Sequence changes in a minibinder against a bacterial PIN domain-containing protein

The target was a bacterial PIN domain-containing protein; PIN domains are best known as nucleases that cut RNA. The binder was a minibinder of 70 residues.

Target sequence: MSYLLDTCVISELTKQKPDGRVLKWFNQCEEDQMYISCLTIGELHYGIGILPESKKKNDLLVWFNDFQEVYKDATLPITDNICIRWGKERARRKHRGIHIPVIDGLIACTASEHNYILVTRNISDFANMTVQILNPWK

Starting design: MRRSFSKESRRKLRRIFWRAMRLALSDASEDELERRLDELYNEYKGFLDEEEDEFVLSLFDYVREFRARR

The two are predicted to dock like this:
Amino acid sequence: MSYLLDTCVISELTKQKPDGRVLKWFNQCEEDQMYISCLTIGELHYGIGILPESKKKNDLLVWFNDFQEVYKDATLPITDNICIRWGKERARRKHRGIHIPVIDGLIACTASEHNYILVTRNISDFANMTVQILNPWK
Amino acid sequence: MRRSFSKESRRKLRRIFWRAMRLALSDASEDELERRLDELYNEYKGFLDEEEDEFVLSLFDYVREFRARR
């Protein structure tokens, strides 16, 4: 079984004291079962980029560049099929007045396209989507 | 100056990357951390080319700095 890790999971694992339940889940996973979206690369770059200048920021950027390199083959692109899935999903939700941020929607559609489990803290944001979700904080 | 690794190298380095990060996030003492990093390195050193070796040793330096901030 393979997982698509949402940005919040990667961010949690860079903290000095991450949530113990997330660590427990992470320690049970095989490294070749974990994927990320190319959108998560952009989100992590933004999150690091807005930090104040410091040695900690510079070390984290080095870590992230190394992470990107080793994850090159496990970073999933946004394909035409994923865009089609998102377009149909957004149209369906317009009838109900339910809005999902575009980034979250595209990540969920990426997980659905690959039949991967989406690993995220925000289960409610993905309600009624055709995607299997796991929240390692619970 | 980013190195370009093969697909096979990246798979190997991904395993090492996360095993090192699990040690960084563990409750190990500084002495135990160094012992476990040494064990991890020795497990792979016969399978690392020069560029992979530099990557791994640099990663271990990050782990040490990460722990020092605790």

The starting design laid its first helix across the target, with a third helix and the N-terminal loop beside it. In the first helix, the binder's F17 and W18 covered a greasy surface that included the target's F26, M34, W63 and F67. Around them, binder arginines faced acidic target residues: R2 paired with D66, R10 with D73 and R22 with E31. The third helix placed Y62 against the target's D59 and W63, E65 near K55, and F66 over T14, K15 and Q16. Each mutant below carried one or two swaps on the parent, meaning the best design so far, and replaced it only if predicted to bind better. Structures and binding changes alike were computed, and nothing was measured.

The first mutant combined R to K at position 2 with F to L at position 66. In the parent, R2 formed a salt bridge with the target's D66, and F66 lay against the target's T14, K15 and Q16. Applied to the parent, the pair was predicted to disfavor binding strongly, so the parent stayed. Neither new side chain kept a steady contact with the target, although the binder's R3 took over the salt bridge to D66. The loss of the aromatic ring at 66 may have mattered, but the pair did not separate the two swaps.

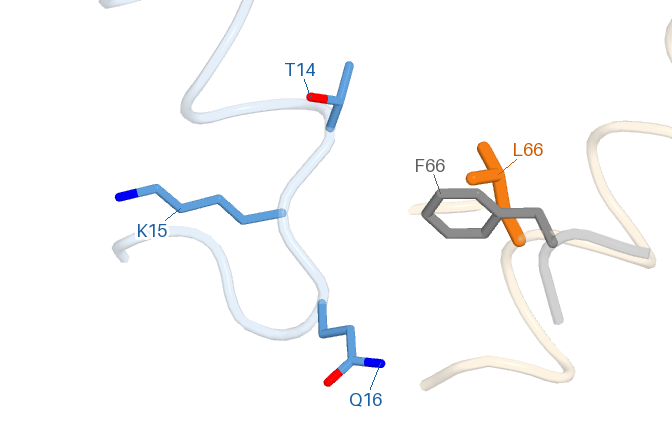
Close-up of F to L at position 66, with the old side chain in gray, the new one in orange and the target's T14, K15 and Q16 in blue. Here and below, any dashes link polar atoms that lie close in one sampled model; the text counts only contacts that most of the models share.

The next mutant carried L to N at position 25, near the end of the first helix, where L25 rested on the target's P18 and L23. The L25N variant was modelled as associating far less readily than the parent, which was kept. N25 still touched L23 but lost P18, and the binder's W18 let go of the target's L13 and F67. A polar side chain was probably a poor match for this greasy spot.

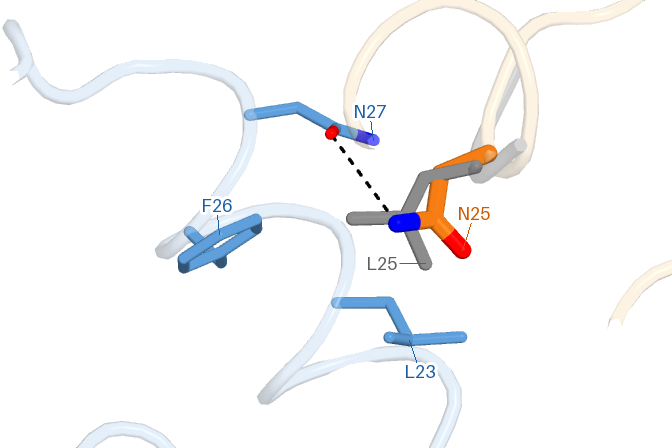
Close-up of L to N at position 25, the old binder laid onto the new pose, with the target's L23, F26 and N27.

Then came R to E at position 3 with L to M at position 13. R3 had only grazed the target's E69, while L13 sat against the target's V70. The binder with both swaps was expected to bind the target about as avidly as the parent, which was retained. E3 still only grazed E69, and M13 kept the contact with V70, as might be expected when one flexible hydrophobic residue replaces another.

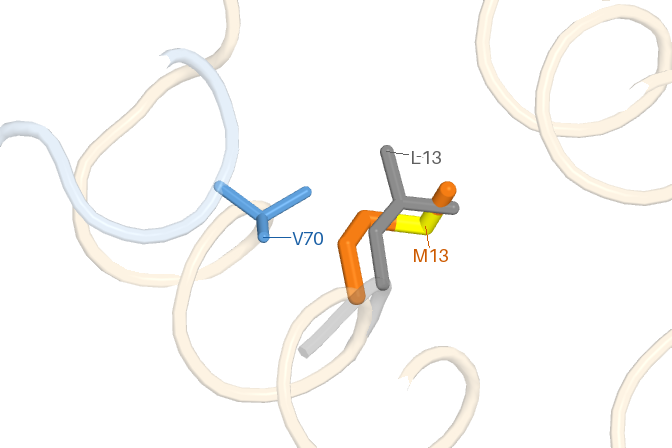
Close-up of L to M at position 13, with the target's V70.

M to V at position 21 was next paired with R to K at position 69. M21 had covered the target's W63, and R69 had formed a salt bridge with the target's D59 while touching K56. The two swaps together were predicted to disfavor complex formation, and the parent was kept. V21 moved from W63 to the target's F26, while K69 lost its salt bridge and sat near K56, a like charge. The contacts did not show which swap was responsible.

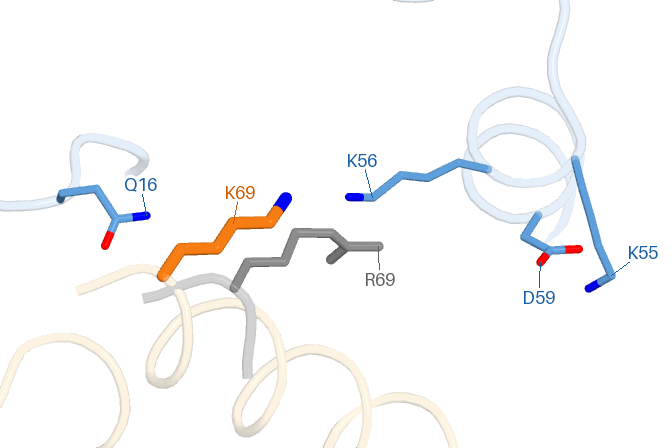
Close-up of R to K at position 69, with the target's Q16, K55, K56 and D59.

Another mutant joined R to Q at position 2 with E to Q at position 65. R2 again supplied the salt bridge to the target's D66, and E65 supplied one to the target's K55, though it also lay near the like-charged D59. Applied to the parent, the pair was predicted to be binding-neutral, and the parent stood. Q2 held no steady contact and Q65 only grazed K55 and D59. Neither salt bridge seemed essential in the model, perhaps because removing E65's charge also removed its repulsion from D59.

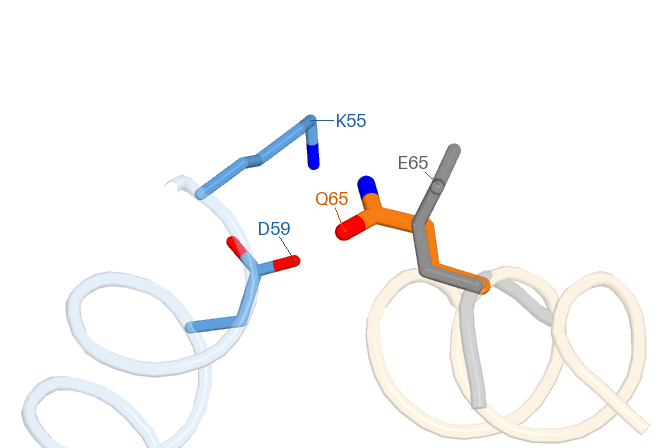
Close-up of E to Q at position 65, with the target's K55 and D59.

L to F at position 13 was then combined with R to I at position 14. L13 touched the target's V70; R14 lay along V70, Y71 and A74, and its side chain hydrogen-bonded to the backbone of V70. This variant was modelled as associating far less readily than the parent, which remained in place. The binder could not be placed with confidence, so no new contacts could be read. I14 could not have made the arginine's side-chain hydrogen bond, but F13 may have contributed too.

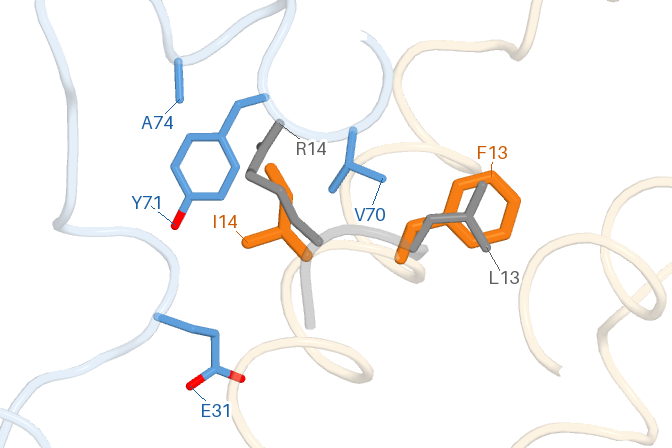
Close-up of L to F at position 13 and R to I at position 14, with the target's E31, V70, Y71 and A74.

Y to F at position 62 was tried alone. In the third helix, Y62 had rested on the target's D59 and W63. The binder with F62 was expected to bind the target less avidly than the parent, and the swap was dropped. F62 kept W63 but lost D59. The two side chains differ only by a hydroxyl group, so a polar group was probably useful beside that acidic residue.

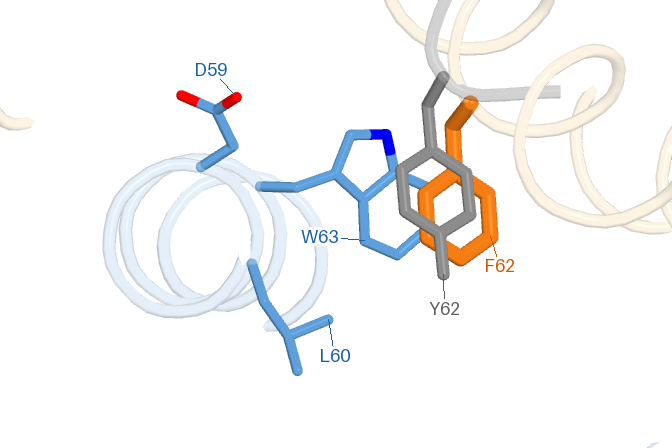
Close-up of Y to F at position 62, with the target's D59, L60 and W63.

R to S at position 70 changed the C-terminal residue, whose side chain had lain on the target's Q16 and hydrogen-bonded to its backbone. This swap was predicted to leave complex formation essentially unaffected, and the parent was unchanged. S70 only brushed Q16, so the arginine's contacts at this chain end appeared to add little.

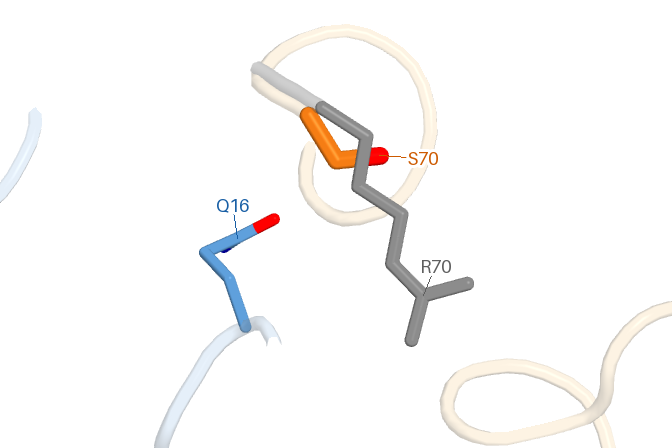
Close-up of R to S at position 70, with the target's Q16.

M to I at position 21 was next joined by R to N at position 70. M21 still covered the target's W63, and R70 still held Q16. Applied to the parent, the pair was predicted to disfavor binding by a wide margin, and the parent was kept. I21, like V21 before it, turned from W63 to the target's F26, while N70 held no steady contact. Because S70 had cost little, suspicion fell on position 21, though N70 was never tested alone.

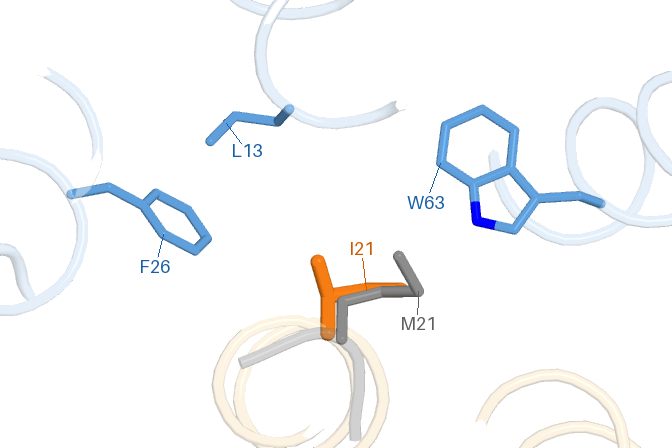
Close-up of M to I at position 21, with the target's L13, F26 and W63.

R to E at position 2 reversed the charge that had paired with the target's D66. The R2E variant was modelled as associating about as readily as the parent, which was retained. E2 made no steady contact, and the binder's F5 lost its backbone hydrogen bond to the target's E69. As with Q2, losing the salt bridge had no clear predicted cost, perhaps because a charge in a loop is easily spared.

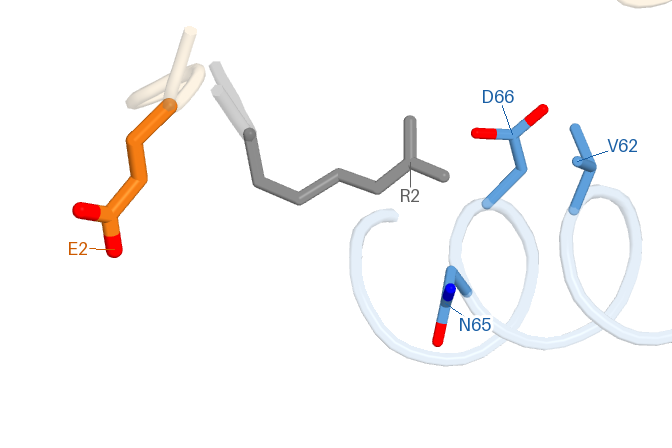
Close-up of R to E at position 2, with the target's V62, N65 and D66.

W to I at position 18 came next, in the middle of the first helix. W18 had touched the target's L13, F26, E31, M34, F67 and Y71, with a hydrogen bond to Y71. The binder with I18 was expected to bind the target more avidly than the parent, and it became the new parent. I18 kept F26, E31, M34 and Y71 but gave up L13, F67 and the hydrogen bond. Fewer contacts do not explain a gain; a smaller hydrophobic side chain may simply have fitted better.

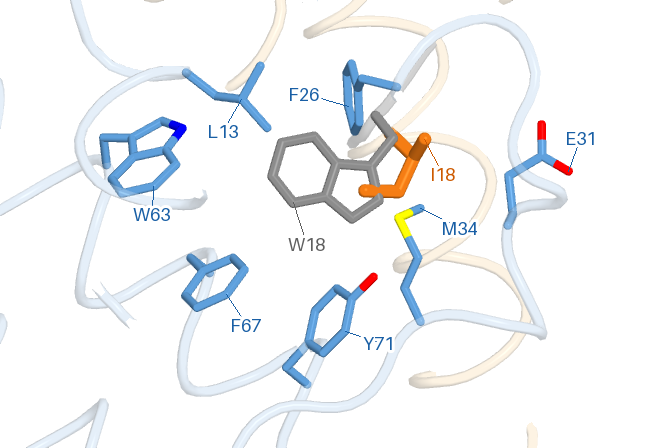
Close-up of W to I at position 18, with the target's L13, F26, E31, M34, W63, F67 and Y71.

On this I18 parent, R to F at position 10 was combined with F to H at position 66. R10 held a salt bridge with the target's D73 and touched E69 and K72; F66 lay on K15 and Q16. Together the swaps were predicted to disfavor complex formation strongly, and the I18 parent stayed. F10 touched E69, V70, K72 and D73 but could not form a salt bridge, and H66 kept only Q16. Either loss could have weakened the fit.

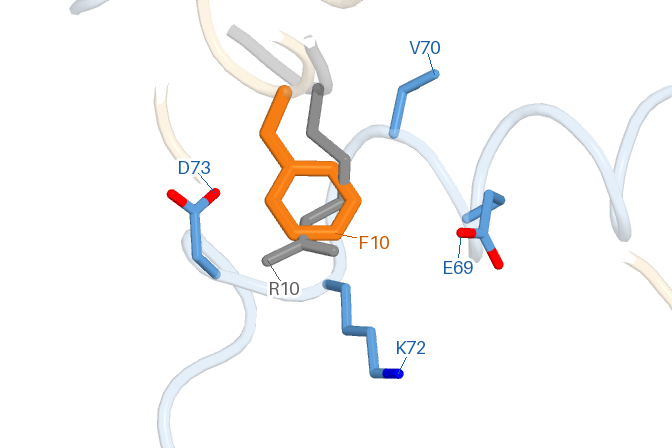
Close-up of R to F at position 10, with the target's E69, V70, K72 and D73.

R to W at position 3 was then paired with Y to Q at position 62. R3 had barely met the target's E69, and Y62 rested on D59 and W63. Applied to the parent, the pair was predicted to favor binding, and both swaps were carried forward. W3 lay on E69 and hydrogen-bonded to the target's D66. The side chain of Q62 hydrogen-bonded to D66 and to the backbone of W63. These polar contacts may account for the gain, but the swaps were not separated.

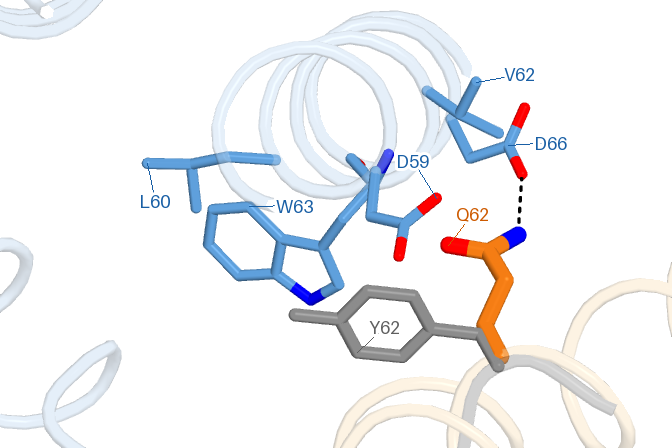
Close-up of Y to Q at position 62, with the target's D59, L60, V62, W63 and D66.

W to Y at position 3 tested the new tryptophan, with its hydrogen bond to the target's D66 and its contact with E69. The W3Y variant was modelled as associating about as readily as the parent, so W3 was kept. Y3 only grazed D66 and E69, which suggested that the tryptophan's closer contacts were not critical.

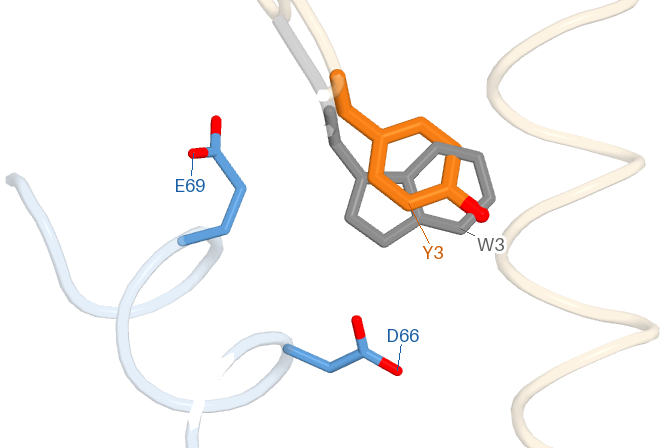
Close-up of W to Y at position 3, with the target's D66 and E69.

W to H at position 3 was tried together with R to Y at position 14. W3 touched the target's D66 and E69, while R14 lay on V70, Y71 and A74 and bonded to the backbone of V70. The binder with both swaps was expected to bind the target far less avidly than the parent, which was kept. Again no confident placement emerged, and no contacts could be read. Both losing pairs at position 14 had removed the arginine's positive charge, but each included a second swap.

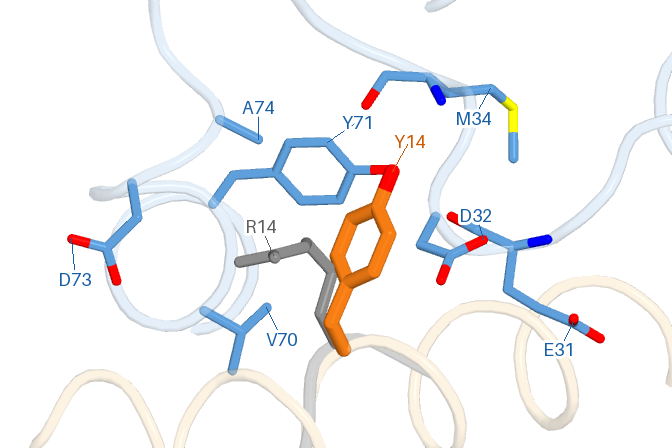
Close-up of R to Y at position 14, the variant laid onto the earlier design's pose, with the target's E31, D32, M34, V70, Y71, D73 and A74.

F to W at position 5 was next combined with R to V at position 22. F5 rested on the target's E69 and bonded to it through its own backbone. R22 paired with the target's E31, and its side chain hydrogen-bonded to the backbones of F26 and C29. The two swaps were predicted to disfavor complex formation strongly, and the parent remained. W5 kept E69 without the hydrogen bond; V22 only grazed L23, F26 and N27. An uncharged valine cannot replace arginine's salt bridge, a likely part of the loss.

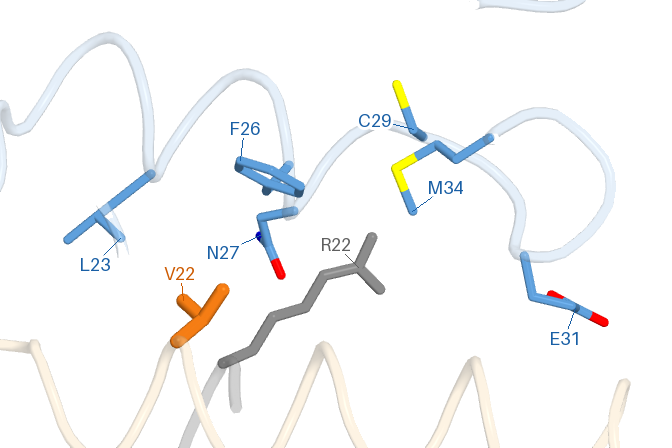
Close-up of R to V at position 22, with the target's L23, F26, N27, C29, E31 and M34.

M to Q at position 21 was paired with R to E at position 69. M21 now touched both F26 and W63 of the target, and R69 held the salt bridge to D59. Applied to the parent, the pair was predicted to be roughly binding-neutral, and the parent was retained. Q21 kept F26, lost W63 and hydrogen-bonded to the backbone of the target's L13, while E69 faced the like-charged D59. The new hydrogen bond may have offset some losses, but the contacts did not settle the matter.

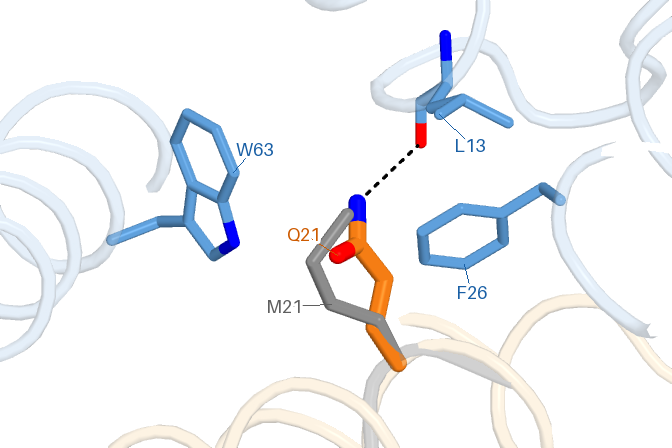
Close-up of M to Q at position 21, with the target's L13, F26 and W63.

The best design was therefore the parent carrying W3, I18 and Q62, predicted to bind far better than the starting design.

Final design: MRWSFSKESRRKLRRIFIRAMRLALSDASEDELERRLDELYNEYKGFLDEEEDEFVLSLFDQVREFRARR

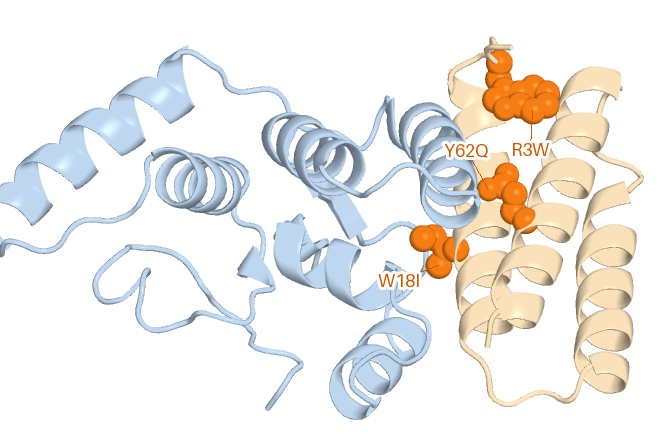
The whole final complex, with the target in pale blue, the binder in pale orange and the side chains that differ from the start as orange spheres.

Taken together, the predictions favored a binder whose first helix offers this target compact hydrophobic residues flanked by arginines. The clearest evidence came from swaps made alone. Position 25 favored leucine against the target's P18 and L23, and polar asparagine there was to be avoided. Position 18 favored isoleucine over the larger tryptophan beside F26, M34 and Y71. Position 62 favored a side chain with a polar group near D59, W63 and D66: phenylalanine lost ground to tyrosine, while glutamine appeared in the winning pair with W3.

Other lessons rest on pairs and are less certain. Arginines at 10, 14 and 22, which meet D73, the V70 backbone and E31 respectively, seemed worth keeping, since every mutant that replaced one was predicted to be far worse. The same held for phenylalanine at 66, near K15 and Q16. At position 21, valine and isoleucine appeared only in losing pairs and glutamine in a neutral one, so methionine remained the safer choice.

Elsewhere the target seemed forgiving. Position 2 tolerated glutamine and glutamate, position 70 tolerated serine, and position 3 tolerated tyrosine in place of tryptophan. Losing the salt bridges from 65 and 69 was also tolerated in neutral pairs, though lysine at 69 appeared in a losing one. The predictions thus favored protecting the helix-centered contacts before refining charges at the edges.